# Side chains at the surface of FliT

A tryptophan near the start of a helix presents its broad indole ring at our binding site, among hydrophobic and charged neighbours. It belongs to the target, the flagellar protein FliT from Betaproteobacteria.

Target sequence: MIAMSSQIEIFQEMSALSARMVEAAQAHDWDLLASLEESVAALRDTLMADGAGPRLAPEQQNLKAALIQRILDDDAEIRRHTEPWMEHARQFLGDNNTRRRVQQAYGA

The starting design, a 70-residue minibinder: VDANGKTPEQVEREDLLKMSKFVRLHNRNAIKTLRFFIKLGVGLPEEEGQKMVAESKEKLAEAKELIKQL

Modelled complex:
Amino acid sequence: MIAMSSQIEIFQEMSALSARMVEAAQAHDWDLLASLEESVAALRDTLMADGAGPRLAPEQQNLKAALIQRILDDDAEIRRHTEPWMEHARQFLGDNNTRRRVQQAYGA
Amino acid sequence: VDANGKTPEQVEREDLLKMSKFVRLHNRNAIKTLRFFIKLGVGLPEEEGQKMVAESKEKLAEAKELIKQL
Repeated sequence: MIAMSSQIEIFQEMSALSARMVEAAQAHDWDLLASLEESVAALRDTLMADGAGPRLAPEQQNLKAALIQRILDDDAEIRRHTEPWMEHARQFLGDNNTRRRVQQAYGA
Repeated sequence: VDANGKTPEQVEREDLLKMSKFVRLHNRNAIKTLRFFIKLGVGLPEEEGQKMVAESKEKLAEAKELIKQL
């Protein structure tokens, strides 16, 4: 199964899941994001267990690099949706200590 | 106001907690994935491998910093 499947097929699945995560992030569906994250993590663990993987032809090496790049780009998009919420969460949940540090200790 | 402040703010609080839980999970997994991608970069074509390693190292540093803020 994994030993017979190309490493490329697993990267293709990871890339497909990361694209679904971007859509979930756009919809603010944090529960779906967590579920998709677990699926991606399982595929990562499978690849890590295979180590370096099989030798790949140059074209397959290029495809693998492109899939990894797409995963990295999707991660950046997901983070764009969480970063504003992290600042809001800090303010909503415990902003008194943060405001004191910014306003008085460091000057502004 | 204090007497009225439980309904909309409580719903927003629950949503923010769900998002925060995901962010923590995602950053912990990202550290593992980015370290793996750095290792893989050695086996990729020289130019692509260097680019992937550099980007992965940058994202790894960001993930580690975000975990400190959580």

Every structure here is computed, and every verdict on binding is drawn from those models rather than from measurement.

The binder's first helix runs along the target, passing that tryptophan, Trp30, while a loop and a second helix add further contacts. Each mutant is compared with the baseline, the best design so far. Replacements are always in the binder.

## p.Arg13Lys

Arg13, in the binder's first helix, rests against the target's Phe92 and Leu93. Status of p.Arg13Lys: predicted affinity is retained from the baseline.

Lysine keeps Phe92 and loses Leu93. Both side chains have a long aliphatic stem, which probably supplies the packing needed here. The baseline stays.

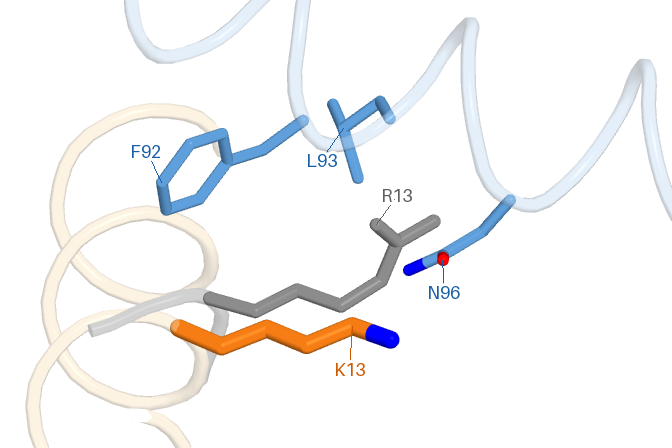
Binder p.Arg13Lys near Phe92, Leu93 and Asn96, with the old side chain gray, the new one orange and target residues blue. Throughout, dashed lines are the polar contacts of just the one model drawn; only those that persist from model to model count as bonds in the text.

## p.Leu25Tyr

Midway along the same helix, Leu25 touches the target's Ala34 and Glu37. With p.Leu25Tyr in place, the binder is predicted to match the baseline.

Tyrosine holds only Glu37. Elsewhere, binder Asp15 gains a hydrogen bond to target Trp30, while some packing on target Thr82 and Phe92 disappears. These changes may offset one another, and we keep leucine.

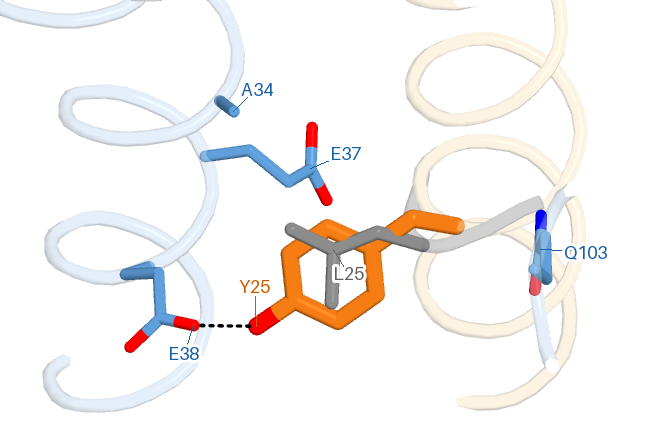
Binder p.Leu25Tyr beside the target's Ala34, Glu37 and Glu38.

## p.Leu16Arg and p.Thr33Glu

Both positions lie in the first helix. Leu16 sits against the target's Trp85, His88, Ala89 and Phe92, while Thr33 packs on and hydrogen-bonds to target Arg44. Here is the call for the pair: predicted binding is flat.

Arg16 retains only Trp85, and Glu33 forms a salt bridge with Arg44. The new charge pair could compensate for lost packing, but this mutant cannot separate the two effects. Neither replacement is kept.

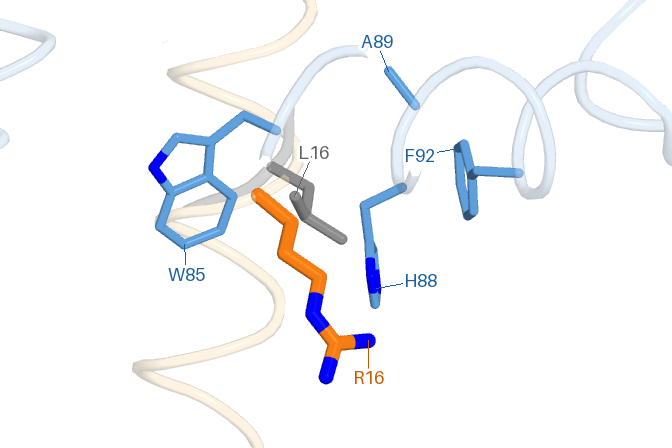
Binder p.Leu16Arg with the target's Trp85, His88, Ala89 and Phe92.

## p.Leu16Val and p.Glu48Asp

Leu16 again starts on its largely aromatic patch, and Glu48, in the second helix, only grazes target Ala65. These replacements render the binder neither more nor less potent in the model.

Valine reaches the same partners as leucine, and Asp48 merely brushes target Asn62 and Ala65. Taken with the arginine mutant, this suggests that position 16 is fairly tolerant. The baseline is unchanged.

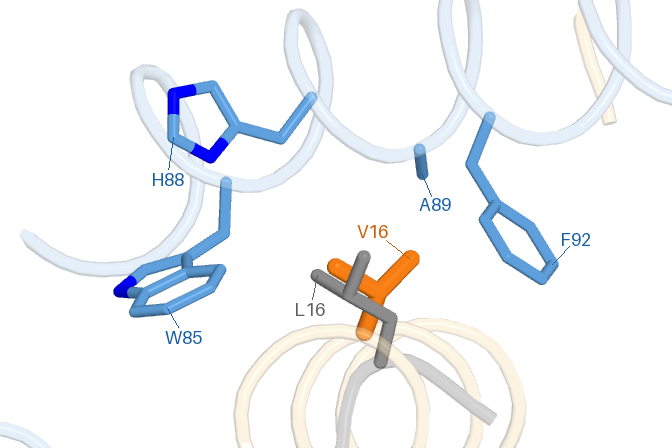
Binder p.Leu16Val with the target's Trp85, His88, Ala89 and Phe92.

## p.Lys18Val and p.Phe22Val

In the first helix, Lys18 lies on the target's Trp30 and Asp31, forming a salt bridge with the latter. A turn later, Phe22 nestles among target Met21, Leu33, Ile78 and Thr82. We annotate this mutant as probably a worse binder, by prediction.

Val18 makes no lasting contact, and Val22 touches Trp30 and Leu33 without reaching the rest of the pocket. Either loss could explain the result, as could valine's modest helix propensity. We discard both.

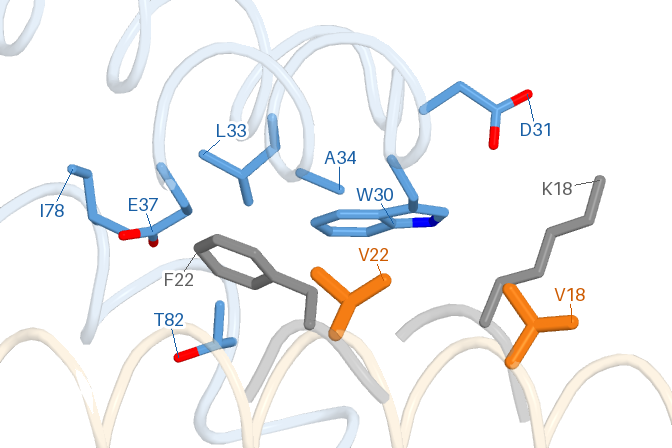
Binder p.Lys18Val and p.Phe22Val near the target's Trp30, Asp31, Leu33, Ile78 and Thr82.

## p.Ala30Ile

The binder's Ala30, in the first helix, scarcely reaches target Arg79. Status of p.Ala30Ile: modelled affinity is about that of the baseline.

Isoleucine packs against target Asp75. A hydrocarbon probably gains little from meeting a carboxylate, so alanine stays.

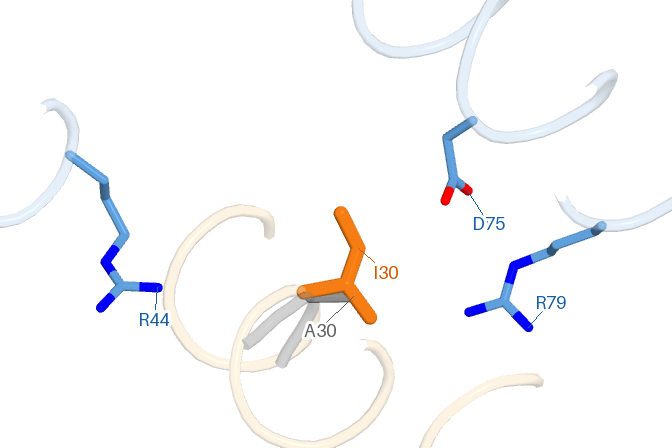
Binder p.Ala30Ile among the target's Arg44, Asp75 and Arg79.

## p.Glu12Gln

Glu12, early in the first helix, hydrogen-bonds to target His88 and leans on both that residue and Phe92. With p.Glu12Gln in place, the binder appears in the model to equal the baseline.

Glutamine has no persistent partner on the target. Losing those contacts costs nothing evident, which suggests that they contribute little. We continue with glutamate.

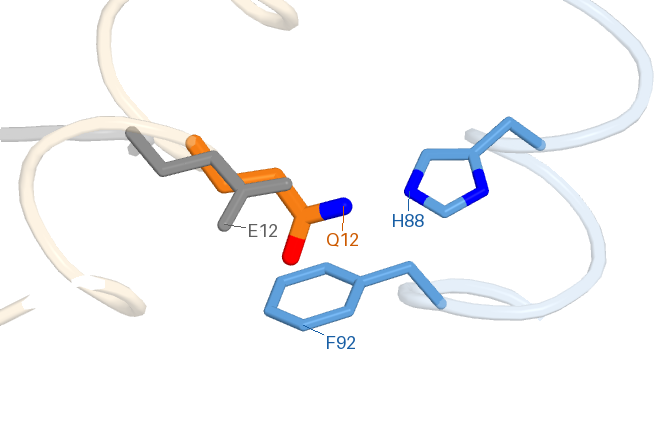
Binder p.Glu12Gln beside the target's His88 and Phe92.

## p.Phe22Leu and p.Leu70Tyr

Phe22 occupies its pocket, and Leu70, the binder's last residue, touches target Met86. The call for this pair is that predicted binding is down.

Tyr70 keeps Met86. Leu22 contacts target Trp30, Leu33 and Ala34, leaving Met21, Ile78 and Thr82 behind. The poorly filled pocket is the likelier cause, although this mutant does not isolate it. Both replacements are dropped.

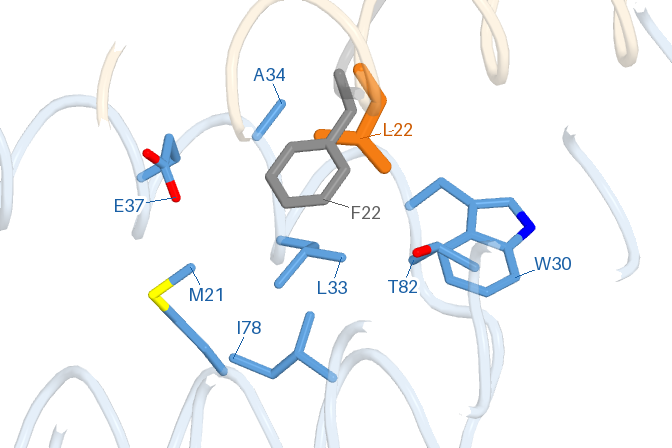
Binder p.Phe22Leu among the target's Met21, Trp30, Leu33, Ala34, Ile78 and Thr82.

## p.Asp2Asn and p.Asp15Glu

Asp2, in the binder's opening loop, has no steady target contact, and Asp15, in the first helix, just brushes target Trp30. Together, the replacements render the binder more potent at binding the target, according to the prediction.

Asn2 remains unengaged and Glu15 still only brushes Trp30, so the contacts do not explain the gain. Glutamate generally suits helices better than aspartate, but we cannot credit either replacement alone. This mutant becomes the baseline.

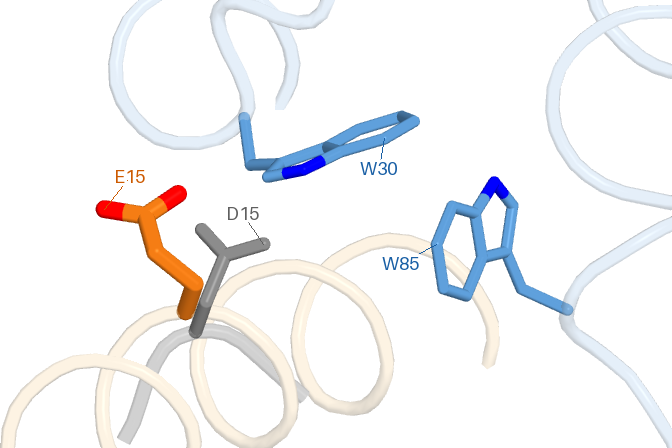
Binder p.Asp15Glu near the target's Trp30 and Trp85.

## p.Phe22Glu

In the new baseline, Phe22 touches the target's Met21, Leu33, Glu37, Ile78 and Thr82. We annotate p.Phe22Glu as a much worse binder in the model.

Glutamate touches only target Trp30, and binder Lys18 loses its packing on Trp30 and Asp31. A carboxylate is costly to bury and would approach the like charge of Glu37, so it probably leaves the pocket unfilled. Phenylalanine stays.

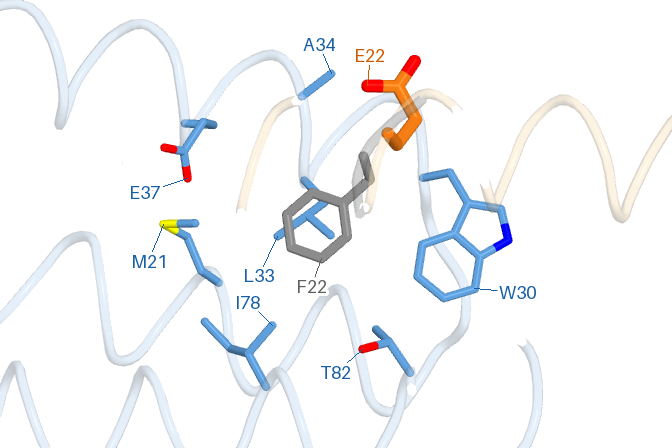
Binder p.Phe22Glu with the target's Met21, Trp30, Leu33, Glu37, Ile78 and Thr82.

## p.Phe22Leu

Starting from the same pocket contacts, we now replace Phe22 with leucine on its own. Status of p.Phe22Leu: predicted affinity is greatly diminished versus the baseline.

Leucine reaches only target Trp30 and Ala34, and the binder's neighbouring Lys18 and Val23 lose packing too. Hydrophobicity alone is apparently insufficient. Valine, leucine and glutamate all miss target Met21, Ile78 and Thr82, suggesting that the pocket needs the ring's size and shape. We keep the baseline.

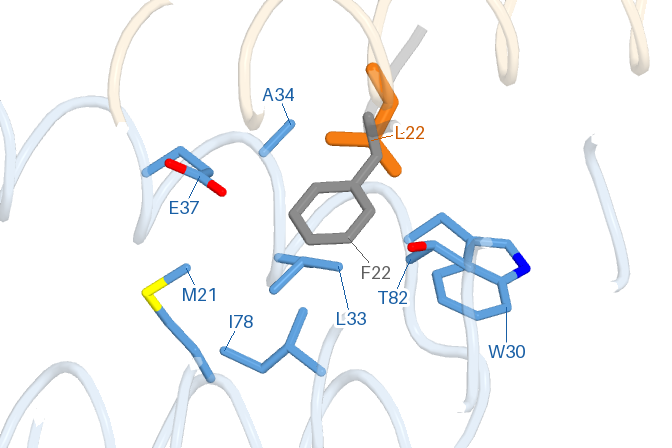
Binder p.Phe22Leu against the target's Met21, Trp30, Leu33, Ala34, Ile78 and Thr82.

## p.Phe36Met

Late in the first helix, Phe36 rests on the target's Leu47 and Met48. With p.Phe36Met in place, the binder is predicted to outbind the baseline by a wide margin.

Methionine keeps both partners and adds target Arg44. Binder Val42 gains packing on target Lys64, and Leu16 and Leu25 gain packing too, although Thr33 loses its hydrogen bond to Arg44. A flexible chain may fit here better than a rigid ring, letting the whole helix settle. This mutant becomes the baseline.

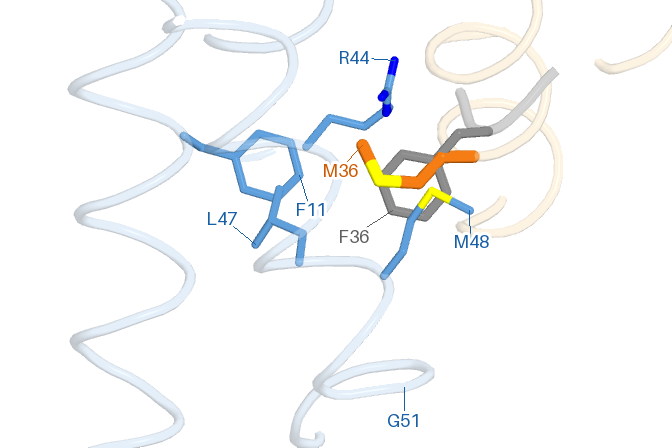
Binder p.Phe36Met near the target's Phe11, Arg44, Leu47 and Met48.

## p.Lys32Tyr and p.Gln69Tyr

Lys32, in the first helix, packs against target Arg44 despite their like charges. The binder's Gln69, at the end of the second helix, touches target Leu93. Here is the call: predicted binding is sharply down.

Tyr32 still packs on Arg44, but Tyr69 has no stable contact. Binder Val42 and Leu44 lose their partners, target Lys64 and Leu72. Any relief of repulsion seems outweighed by this rearrangement, which we cannot assign to either tyrosine. Neither is kept.

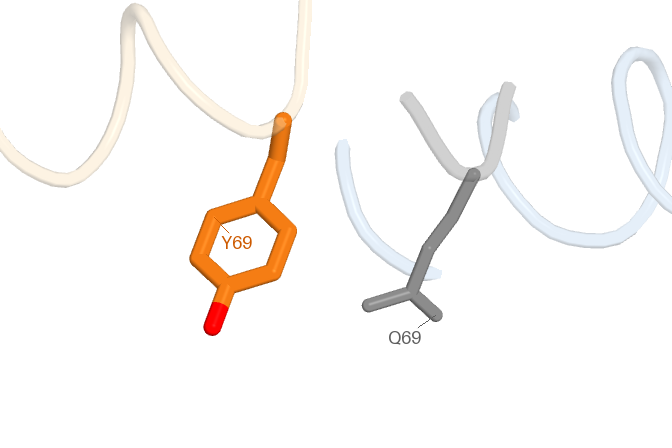
Binder p.Gln69Tyr, with the old binder laid onto the new pose and no target residue near enough to draw.

## p.Val42Thr

Val42, in the loop between the binder's helices, packs on target Lys64. In the model, p.Val42Thr renders the binder far less potent.

Threonine makes no steady contact, and binder Leu44 comes off target Leu72. Threonine resembles valine in shape but exchanges a methyl for a hydroxyl, so nonpolar character probably helps seat this loop. Valine stays.

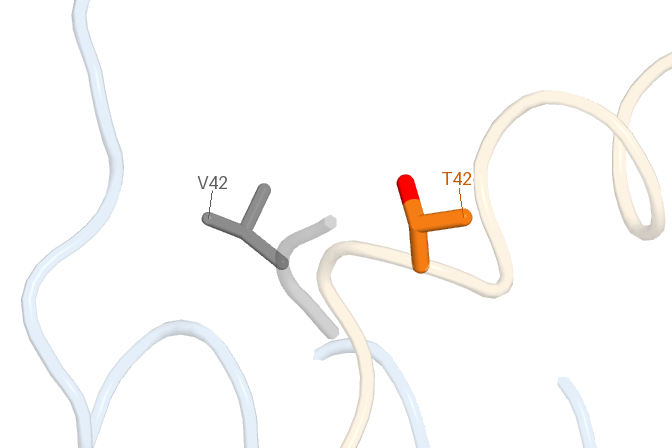
Binder p.Val42Thr, with the old binder overlaid on the new pose and no target residue in drawing range.

## p.Lys18Leu and p.Leu66Trp

Lys18 lies on target Trp30 and pairs with Asp31. Leu66, in the second helix, meets the target's Met86, Ala89 and Arg90. Our annotation from the prediction is that this is probably a far worse binder.

Leu18 cannot form the salt bridge and hardly reaches either partner. Trp66 touches target Glu83 and Met86, and the loop again loses target Lys64 and Leu72. Lost charge pairing, excess bulk or both may be responsible. The baseline stands.

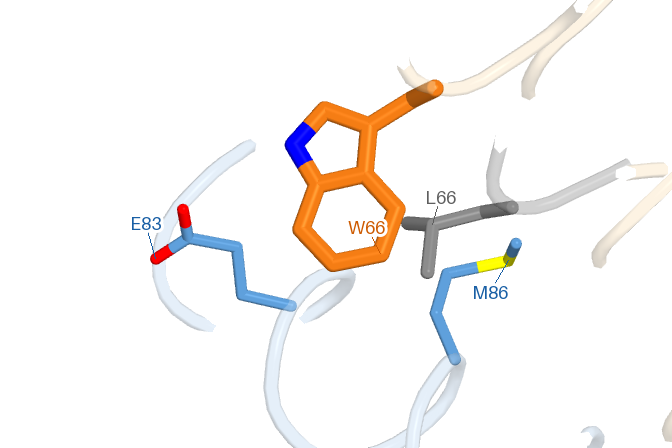
Binder p.Leu66Trp beside the target's Glu83 and Met86, with the old binder laid onto the new pose.

## p.Ser56Trp

Ser56, in the second helix, hydrogen-bonds to target Arg79. Status of p.Ser56Trp: the baseline's predicted affinity is retained.

Tryptophan gives up that bond and packs on target Asp75 and Arg79. Indole rings often lie favorably against arginine, so the exchange may be roughly even. We keep serine.

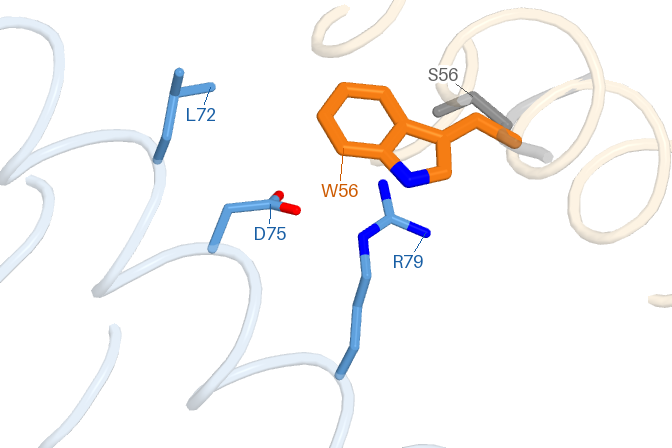
Binder p.Ser56Trp near the target's Leu72, Asp75 and Arg79.

## p.Leu44Ala

The binder's Leu44, in the connecting loop, packs on target Leu72. With p.Leu44Ala in place, the binder is expected to underperform the baseline badly.

Alanine has no lasting contact, and binder Val42 also leaves target Lys64. This mirrors p.Val42Thr, suggesting that the two loop residues hold each other in position. Leucine stays.

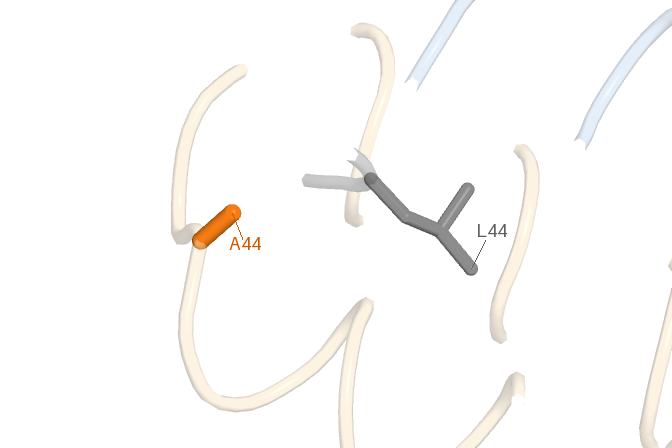
Binder p.Leu44Ala, with the old binder superposed on the new pose and no target residue close enough to show.

## p.Lys18Arg and p.His26Tyr

Lys18 starts with its contacts to target Trp30 and Asp31. His26, midway along the first helix, packs on target Glu37 and hydrogen-bonds to both Glu37 and Asp75. The call for this pair is that modelled binding is down.

Arg18 barely meets its partners despite keeping the charge. Tyr26 retains the bond to Asp75, loses the bond to Glu37, and extends its packing to target Met21, Asp75, Ile78 and Arg79. The pose shifts, and the loop loses target Lys64 and Leu72. The larger ring may displace the helix, though arginine could also contribute. Neither replacement is kept.

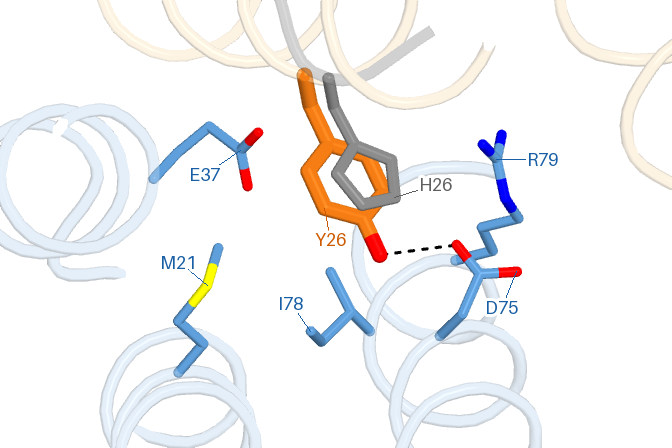
Binder p.His26Tyr among the target's Met21, Glu37, Asp75, Ile78 and Arg79.

## The resulting design

The best design carries p.Asp2Asn, p.Asp15Glu and p.Phe36Met. It is predicted to bind far better than the start, with a confidently modelled interface.

Final sequence: VNANGKTPEQVEREELLKMSKFVRLHNRNAIKTLRMFIKLGVGLPEEEGQKMVAESKEKLAEAKELIKQL

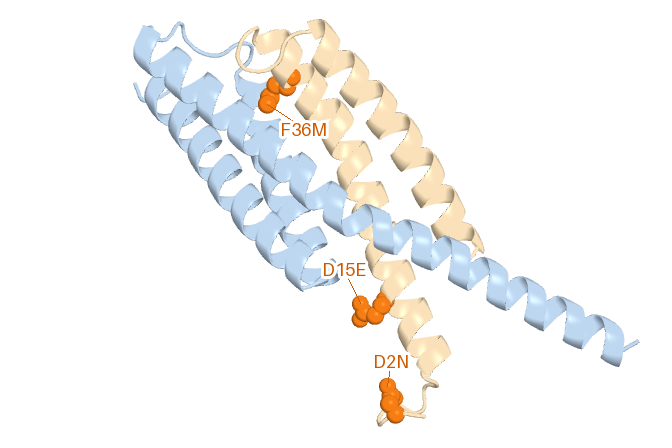
The final complex, with the target pale blue, the binder pale orange and side chains that differ from the start as orange spheres.

## What FliT asks of a binder

The predictions favor a long helix with well-fitted hydrophobic side chains, supported by a nonpolar loop. Binder position 22 is best served by phenylalanine, filling the pocket of target Met21, Leu33, Ile78 and Thr82. Position 36 prefers flexible methionine against target Arg44, Leu47 and Met48. In the loop, Val42 and Leu44 appear to work together on target Lys64 and Leu72.

The models also support keeping binder Lys18 beside target Trp30 and Asp31, His26 between target Glu37 and Asp75, and Leu66 on target Met86, though these positions change only in paired mutants. Asn2 and Glu15 are likewise favored only as a pair. Binder positions 12, 13, 16, 25, 30 and 56 tolerate the replacements tried, without predicted gain.

The clearest things to avoid, by these predictions, are a smaller or charged side chain at 22, a polar one at 42 and a shortened one at 44. Extra bulk elsewhere brings no predicted advantage, and mutants that unseat the loop consistently fare worse in the models.